Researcher: A methionine on an exposed strand sits in the middle of this site on a META domain-containing protein from Tateyamaria.

The target sequence is: MIRSAAALLIGCGTLCQADGAATSWQLIELSGTAFSASATLTIGEDGQITGRAPCNRYAARLLNGGTAFEVGPIMATKMACPDLVAETVFFDILAEVANSETRDGFLILHAATGAEMVFKPAE

The starting design, an 81-residue minibinder, is: QPAEYFVLDVREPDGRIVRYILVRRDGRLHIFEQINPNYWALYVPQNSRPSERLEALRRARPIEASEVPPVVLEGVRRFGQ

Modelled complex:
């Protein structure tokens, strides 16, 4: 497994994981603009996505076993808070994500529309 | 007892149809609104008065669990307390 798994790192096939991996992420940029509210994304081993959006908890699943990071339907609670506009934009783009990449320790999600979401590892 | 499932389609004045799935379990009623094809929102207590929830249930049509979108079933499990 050294050659294949040893893409010199731990063996899930991405460049970002040196250990048990950043599986929790914090959004810092949305479509080229700094994200002024708080949003997190946690990736489970079974393709489960969970997190806290600016106002609500949410969950989704990656489609097709997560090979392309294609996000399926989103379920969230329906609380209102001052950051609801930011949350709406976050969900609108997240629901259109179809690709991911890791670059310099960041997770970058690409929506089919061309919008991007940039995450840093969560503490 | 097993959960009971219902569907309610509401025509808005602009002609748009909004779909709700209602889930009754253990004396509680959970209301899910389809915001768009890819997004379902679970109502919290602040979203409706008890009388509004009872009226929605009276208008709703019973459905089988097999007709409930999987994301809604997961929402009941994860967020429905």
């Amino acid at each position: 497994m050294i050659r294949s798994a040893a893409a010199l790192l731990i063996g899930c096939g991405t460049l970002c994981q040196a250990d048990g991996a950043a599986t929790s992420w914090q959004l810092i940029e949305l479509s080229g603009t700094a994200f002024s509210a708080s949003a997190t994304l946690t990736i489970g081993e079974d393709g489960q996505i969970t997190g806290r959006a600016p106002c609500n908890r949410y969950a989704a699943r990656l489609l097709n076993g997560g090979t392309a990071f294609e996000v399926g339907p989103i379920m969230a609670t329906k609380m209102a808070c001052p950051d609801l506009v930011a949350e709406t934009v976050f969900f609108d783009i997240l629901a259109e994500v179809a690709n991911s990449e890791t670059r310099d320790g960041f997770l970058i999600l690409h929506a089919a529309t061309g919008a991007e979401m940039v995450f840093k590892p969560a503490e | 007892q097993p959960a009971e499932y219902f569907v309610l389609d509401v025509r808005e004045p602009d002609g748009r149809i909004v779909r709700y799935i209602l889930v009754r379990r253990d004396g509680r009623l959970h209301i899910f609104e389809q915001i768009n094809p890819n997004y379902w929102a679970l109502y919290v207590p602040q979203n409706s008065r008890p009388s509004e929830r009872l009226e929605a249930l009276r208008r709703a049509r019973p459905i089988e669990a097999s007709e409930v979108p999987p994301v809604v079933l997961e929402g009941v499990r994860r967020f429905g307390q």

How do they meet?

Modeller: All structures and binding effects here are computed predictions, with no experimental measurement behind them. The binder's fourth strand pairs with the target's, with Trp40 and Leu42 making backbone hydrogen bonds to target Ile74, Ala76 and Lys78. The target's methionine, Met75, lies among binder Phe32, Trp40, Val71, Val72 and Phe79, while binder Glu33 forms a salt bridge with target Lys78. Each step is compared with the best design so far, the incumbent.

Researcher: What does Gln46Arg do in the binder loop after that strand?

Modeller: It gives a far poorer predicted binder. Gln46 has no stable contact with the target, and with arginine the binder cannot be placed reliably. The contacts do not explain this loss.

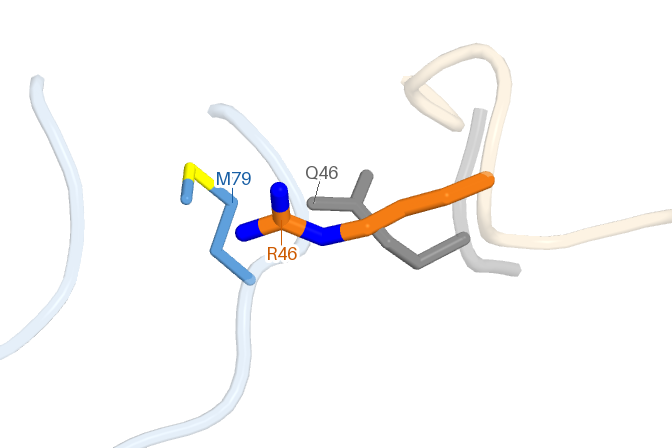
Gln46Arg is shown near target Met79, with the old side chain gray, the new one orange and target residues blue. Here and below, any dashes link polar atoms that lie close in one sampled model; the text follows the consensus of the predictions, so the two can differ.

Researcher: And Val44Pro, in the same loop?

Modeller: That is computed to be strongly unfavorable. Val44 rests against target Met79, and proline touches both Met79 and Lys78. However, binder Asn47 loses its packing against Lys78 and its hydrogen bond to that residue's backbone. Proline's constrained ring may bend the loop out of a useful shape.

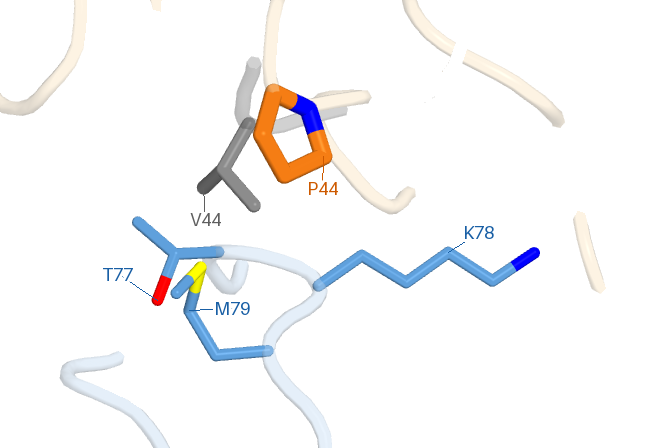
Val44Pro is shown with target Thr77, Lys78 and Met79.

Researcher: How does Phe32Gly fare in the third strand?

Modeller: The variant is a poorer predicted binder. The phenylalanine ring lies against target Met75, whereas glycine makes no lasting contact. Binder Leu42 now reaches Met75, but Val44 and Asn47 lose their packing against target Met79 and Lys78. Removing the ring probably leaves a hollow beside the methionine.

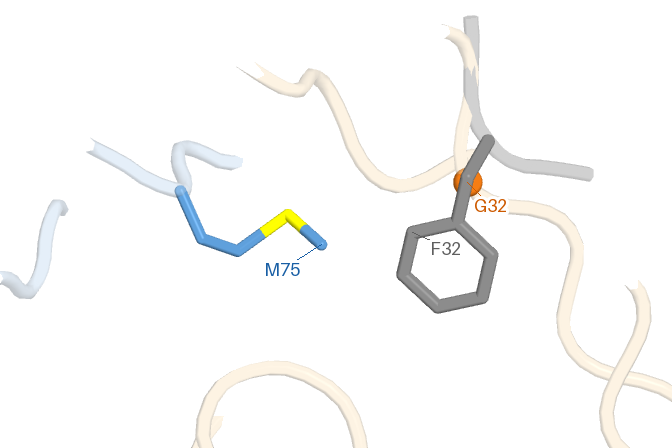
Phe32Gly is shown with target Met75.

Researcher: What about Val71Ser, in the second helix?

Modeller: It is computed to be very unfavorable. Val71 nestles against target Pro73 and Met75, and the serine variant has no dependable bound arrangement. A small polar side chain is probably a poor partner for this nonpolar patch.

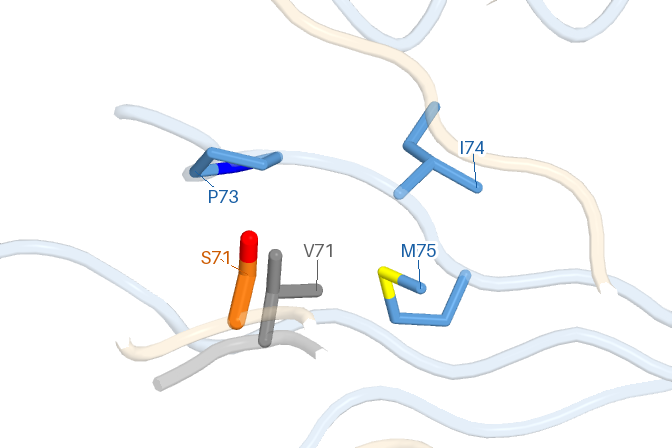
Val71Ser is shown with target Pro73, Ile74 and Met75.

Researcher: What comes of Tyr43Phe, just past the fourth strand?

Modeller: A much poorer predicted binder, so the starting design remains the incumbent. Tyr43 lies against target Lys78, while the phenylalanine variant cannot be positioned with confidence. Only a hydroxyl is removed, which suggests that polarity matters here, although no hydrogen bond from it to the target is evident.

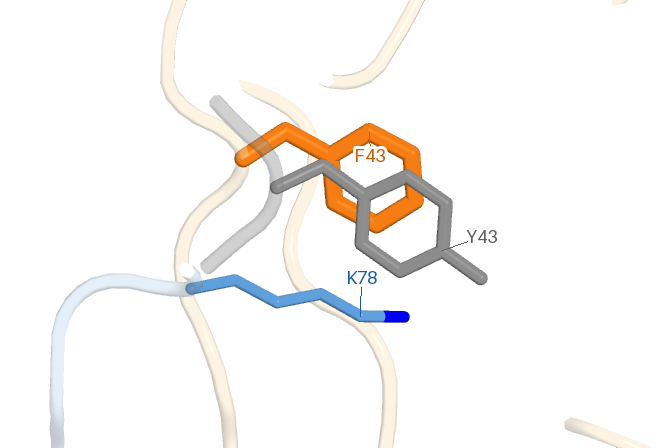
Tyr43Phe is shown with target Lys78.

Researcher: Suppose the loop substitutions Pro37Arg and Tyr43His come together?

Modeller: They make a better predicted binder, which becomes the incumbent. Pro37 has no regular partner on the target, but Arg37 forms a salt bridge with target Glu96. His43 only grazes target Lys78, where tyrosine packs against it. This step alone cannot say which substitution helps.

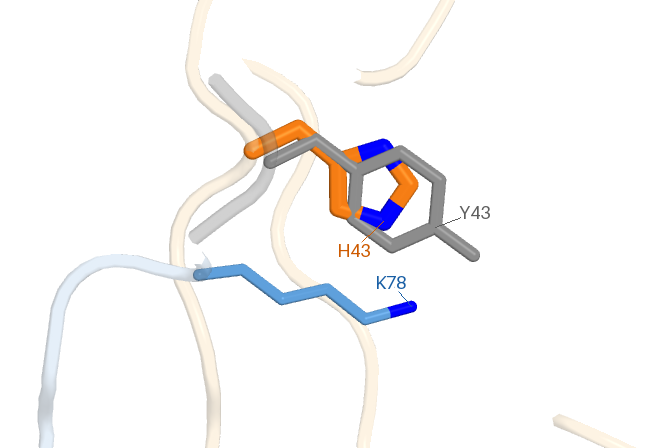
Tyr43His is shown with target Lys78.

Researcher: What happens with the reversal Arg37Pro, leaving His43 in place?

Modeller: Predicted binding is about the same, although the salt bridge to target Glu96 disappears. That points to His43 as the source of the earlier gain. Histidine and tyrosine both offer a polar group that phenylalanine lacks, but the contacts do not explain histidine's advantage. The incumbent keeps Arg37 and His43.

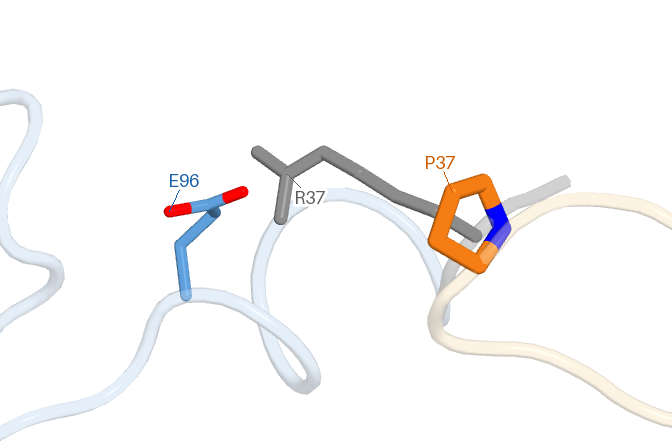
Arg37Pro is shown with target Glu96.

Researcher: How about Glu33Leu in the third strand, with Arg78Tyr in the second helix?

Modeller: The pair is computed to be unfavorable. Leu33 still touches target Lys78 but cannot form glutamate's salt bridge. Binder Arg78 lies against target Gln48 and Thr50, and tyrosine shifts to Thr50 and Ala59. Binder Val44 and Phe79 gain contact with target Thr77, while Arg37 loses target Glu96 and Val72 loses Met75. Leaving Lys78 without its charge partner is a plausible cost, but neither substitution is isolated.

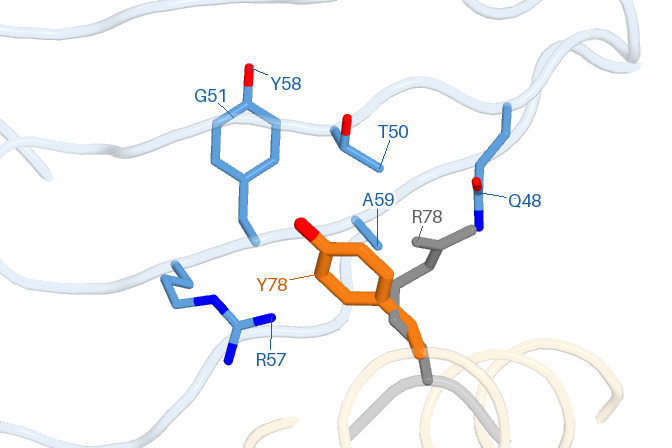
Arg78Tyr is shown with target residues including Gln48, Thr50 and Ala59.

Researcher: And Tyr39Asp in the fourth strand, together with Val71Asp?

Modeller: This is a far poorer predicted binder. In the incumbent, Tyr39 lies over target Ile74, Ala76 and Phe91, and Val71 covers Pro73 and Met75. With the aspartates, no reliable complex emerges. Burying carboxylates against nonpolar surfaces is probably costly, in keeping with the serine result at 71, though the blame cannot be divided.

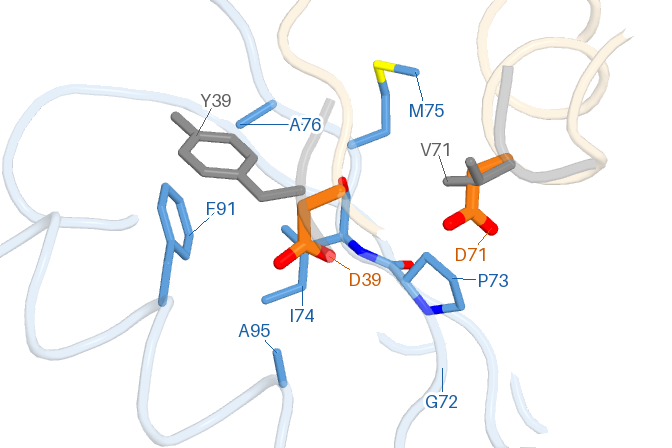
Tyr39Asp and Val71Asp are overlaid on the earlier design's pose, near target Pro73, Ile74, Met75, Ala76 and Phe91.

Researcher: What do Glu33Trp and Gly75Leu do together?

Modeller: They are computed to be highly unfavorable, and the binder's placement becomes uncertain. In the incumbent, Glu33 pairs with target Lys78, and binder Gly75, in the second helix, just brushes target Met75. Tryptophan removes the charge and leucine may crowd the methionine, so either or both could be responsible.

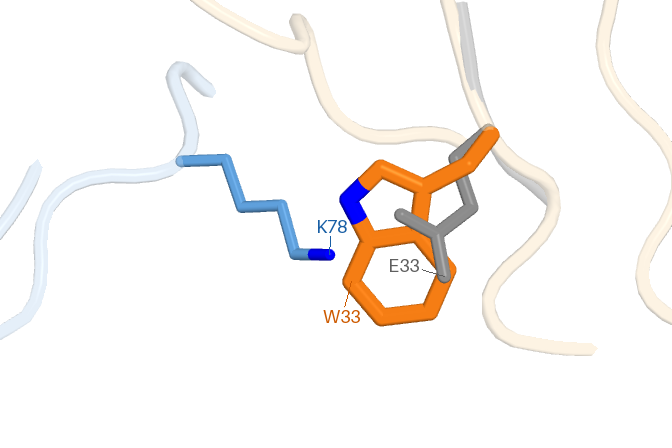
Glu33Trp is overlaid on the earlier design's pose, beside target Lys78.

Researcher: How does the fourth strand take Tyr39Gly with Trp40Tyr?

Modeller: The result is a poorer predicted binder. Tyr40 preserves tryptophan's backbone hydrogen bonds and its contact with target Met75. Gly39, however, gives up target Ala76 and Phe91 and scarcely reaches Ile74. Among other shifts, binder Asn38 gains target Pro73 but loses Ala95 and its backbone bond to Ile74. Flexible glycine looks the likelier cause, though that is an inference from a paired change.

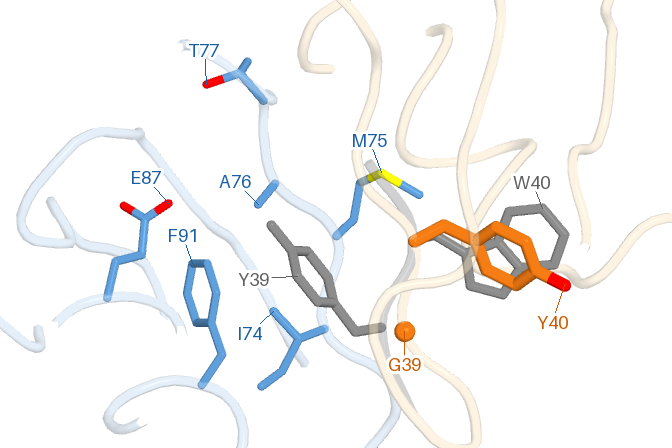
Tyr39Gly and Trp40Tyr are shown with target residues including Ile74, Met75, Ala76 and Phe91.

Researcher: What about Tyr39Arg?

Modeller: It is computed to be favorable and joins the incumbent. Arginine gives up tyrosine's packing against target Ile74 and Ala76, but retains Phe91 and adds a salt bridge to Asp92 on the target's helix. Its long hydrocarbon stem and charged tip seem suited to an aromatic ring beside an acid. Binder Arg37 loses its bridge to target Glu96, again suggesting that this pairing is dispensable.

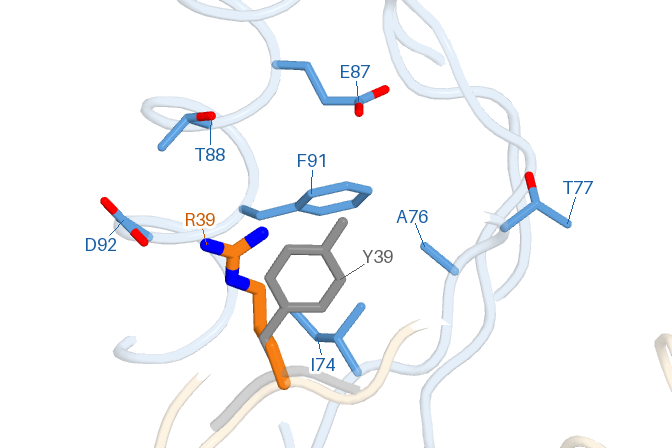
Tyr39Arg is shown with target residues including Ile74, Ala76, Phe91 and Asp92.

Researcher: What does Val76Leu do in the second helix?

Modeller: It yields a better predicted binder and is carried forward. Neither valine nor leucine makes a persistent target contact, but nearby binder Phe79 gains packing against target Thr77. The larger side chain may adjust how the helix sits, an indirect effect that the contacts cannot establish.

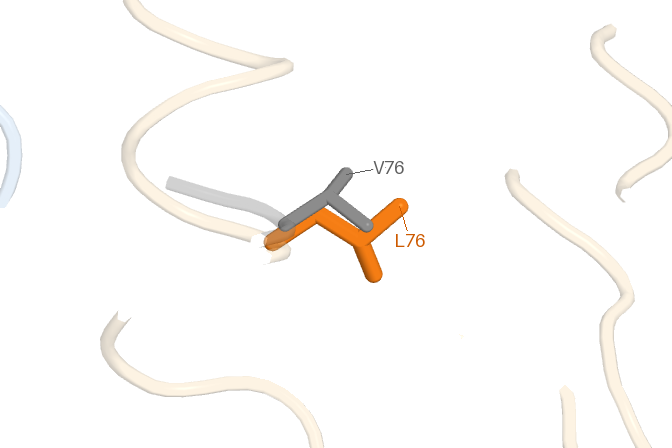
Val76Leu is shown with no target residue close enough to draw.

Researcher: And Glu74Thr, on the same helix?

Modeller: That is computed to be roughly neutral, and the incumbent stands. Binder Glu74 forms a salt bridge with target Arg61, whereas threonine only skims Ala59. The bridge appears to add little, perhaps because water competes well for these charges.

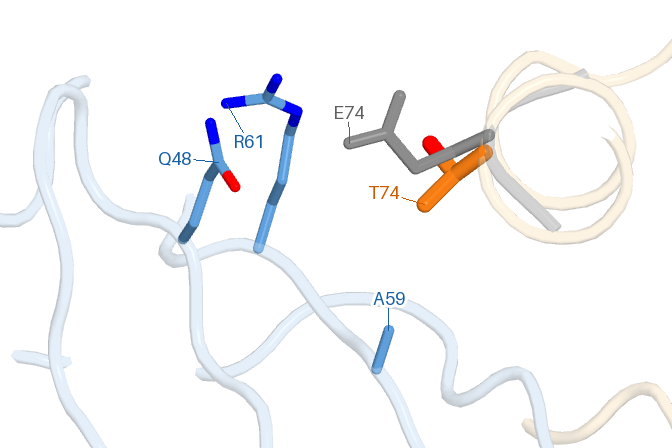
Glu74Thr is shown with target Gln48, Ala59 and Arg61.

Researcher: How do Phe32Tyr and Arg78Leu fare as a pair?

Modeller: Predicted binding hardly changes, and neither is kept. Tyr32 covers target Met75 as phenylalanine does. At binder position 78, contact moves from target Thr50 to Gln48, and binder Phe79 loses Thr77. Unless opposing effects cancel, either ring serves at 32 and position 78 needs no charge.

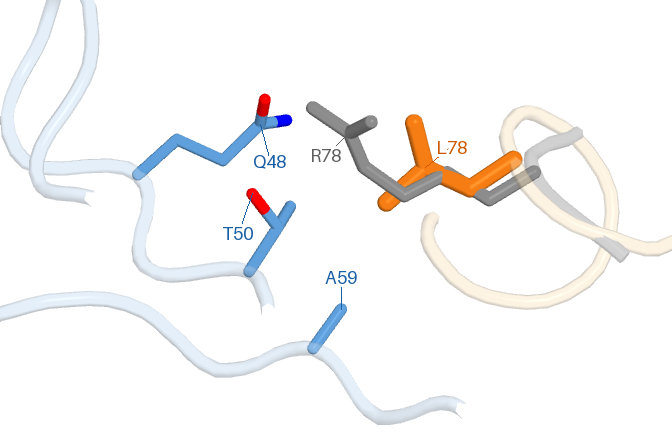
Arg78Leu is shown with target Gln48, Thr50 and Ala59.

Researcher: What is the effect of Glu74Asp?

Modeller: The variant is a comparable predicted binder, so Glu74 stays. The shorter acid still forms the salt bridge with target Arg61. Taken with threonine, this suggests a tolerant position, with similar results whether or not the bridge survives.

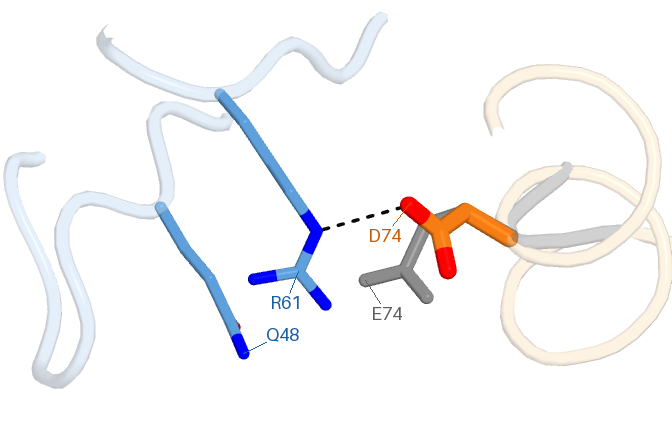
Glu74Asp is shown with target Gln48 and Arg61.

Researcher: And Asn38Tyr, in the loop leading into the fourth strand?

Modeller: It is computed to make little difference and is not adopted. Both residues make a backbone hydrogen bond with target Ile74 and rest against Ala95. A bond made by the main chain can survive a very different side chain, which may explain the tolerance.

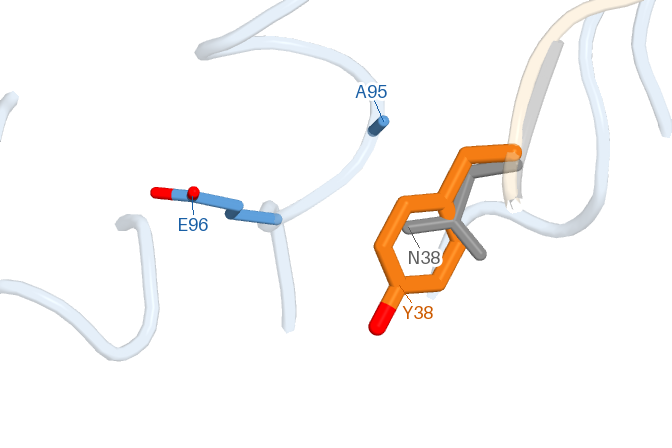
Asn38Tyr is shown with target Ala95 and Glu96.

Researcher: What does Glu33Pro do?

Modeller: It is computed to be unfavorable. The salt bridge with target Lys78 gives way to a glancing contact. All the replacements tried at 33 remove the acid and occur in poorer predicted binders, so the charge probably matters. Only proline is tried alone, however, and it may also distort the strand.

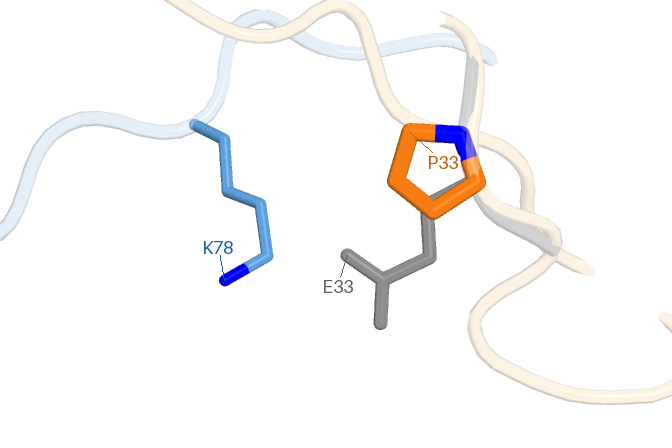
Glu33Pro is shown with target Lys78.

Researcher: Which design comes out best overall?

Modeller: The incumbent carrying Pro37Arg, Tyr39Arg, Tyr43His and Val76Leu, which is a far better predicted binder than the start and has a confidently modelled interface.

Its sequence is: QPAEYFVLDVREPDGRIVRYILVRRDGRLHIFEQINRNRWALHVPQNSRPSERLEALRRARPIEASEVPPVVLEGLRRFGQ

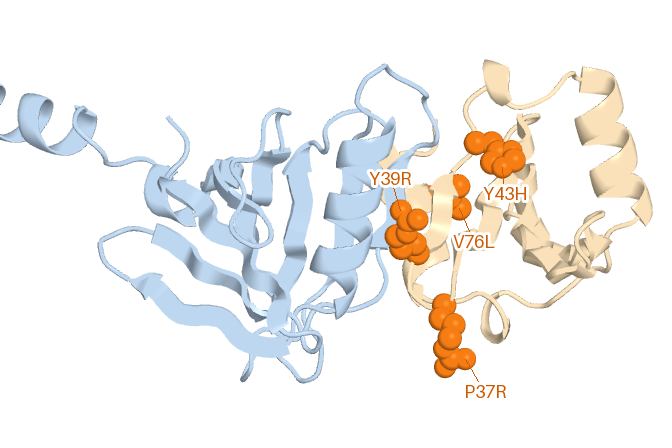
The whole final complex is shown with the target pale blue, the binder pale orange and the side chains that differ from the start as orange spheres.

Researcher: What does this target want from a binder?

Modeller: The predictions favor backbone pairing through binder positions 38, 40 and 42, with nonpolar cover around target Met75. That cover comes from an aromatic ring at 32 and valine at 71, along with Trp40 and Phe79, neither of which is tested alone. Around this core, they favor an acid at 33 facing target Lys78 and arginine at 39 reaching target Phe91 and Asp92. Histidine at 43 and leucine at 76 are also favored, despite little or no direct contact. The salt bridges from binder positions 37 and 74 appear optional.

The predictions argue against polar residues at 71, glycine at 32, proline at 33 or 44, phenylalanine at 43 and arginine at 46. On the weaker evidence of paired substitutions, they also discourage glycine or aspartate at 39 and added bulk at binder position 75, beside the target's methionine.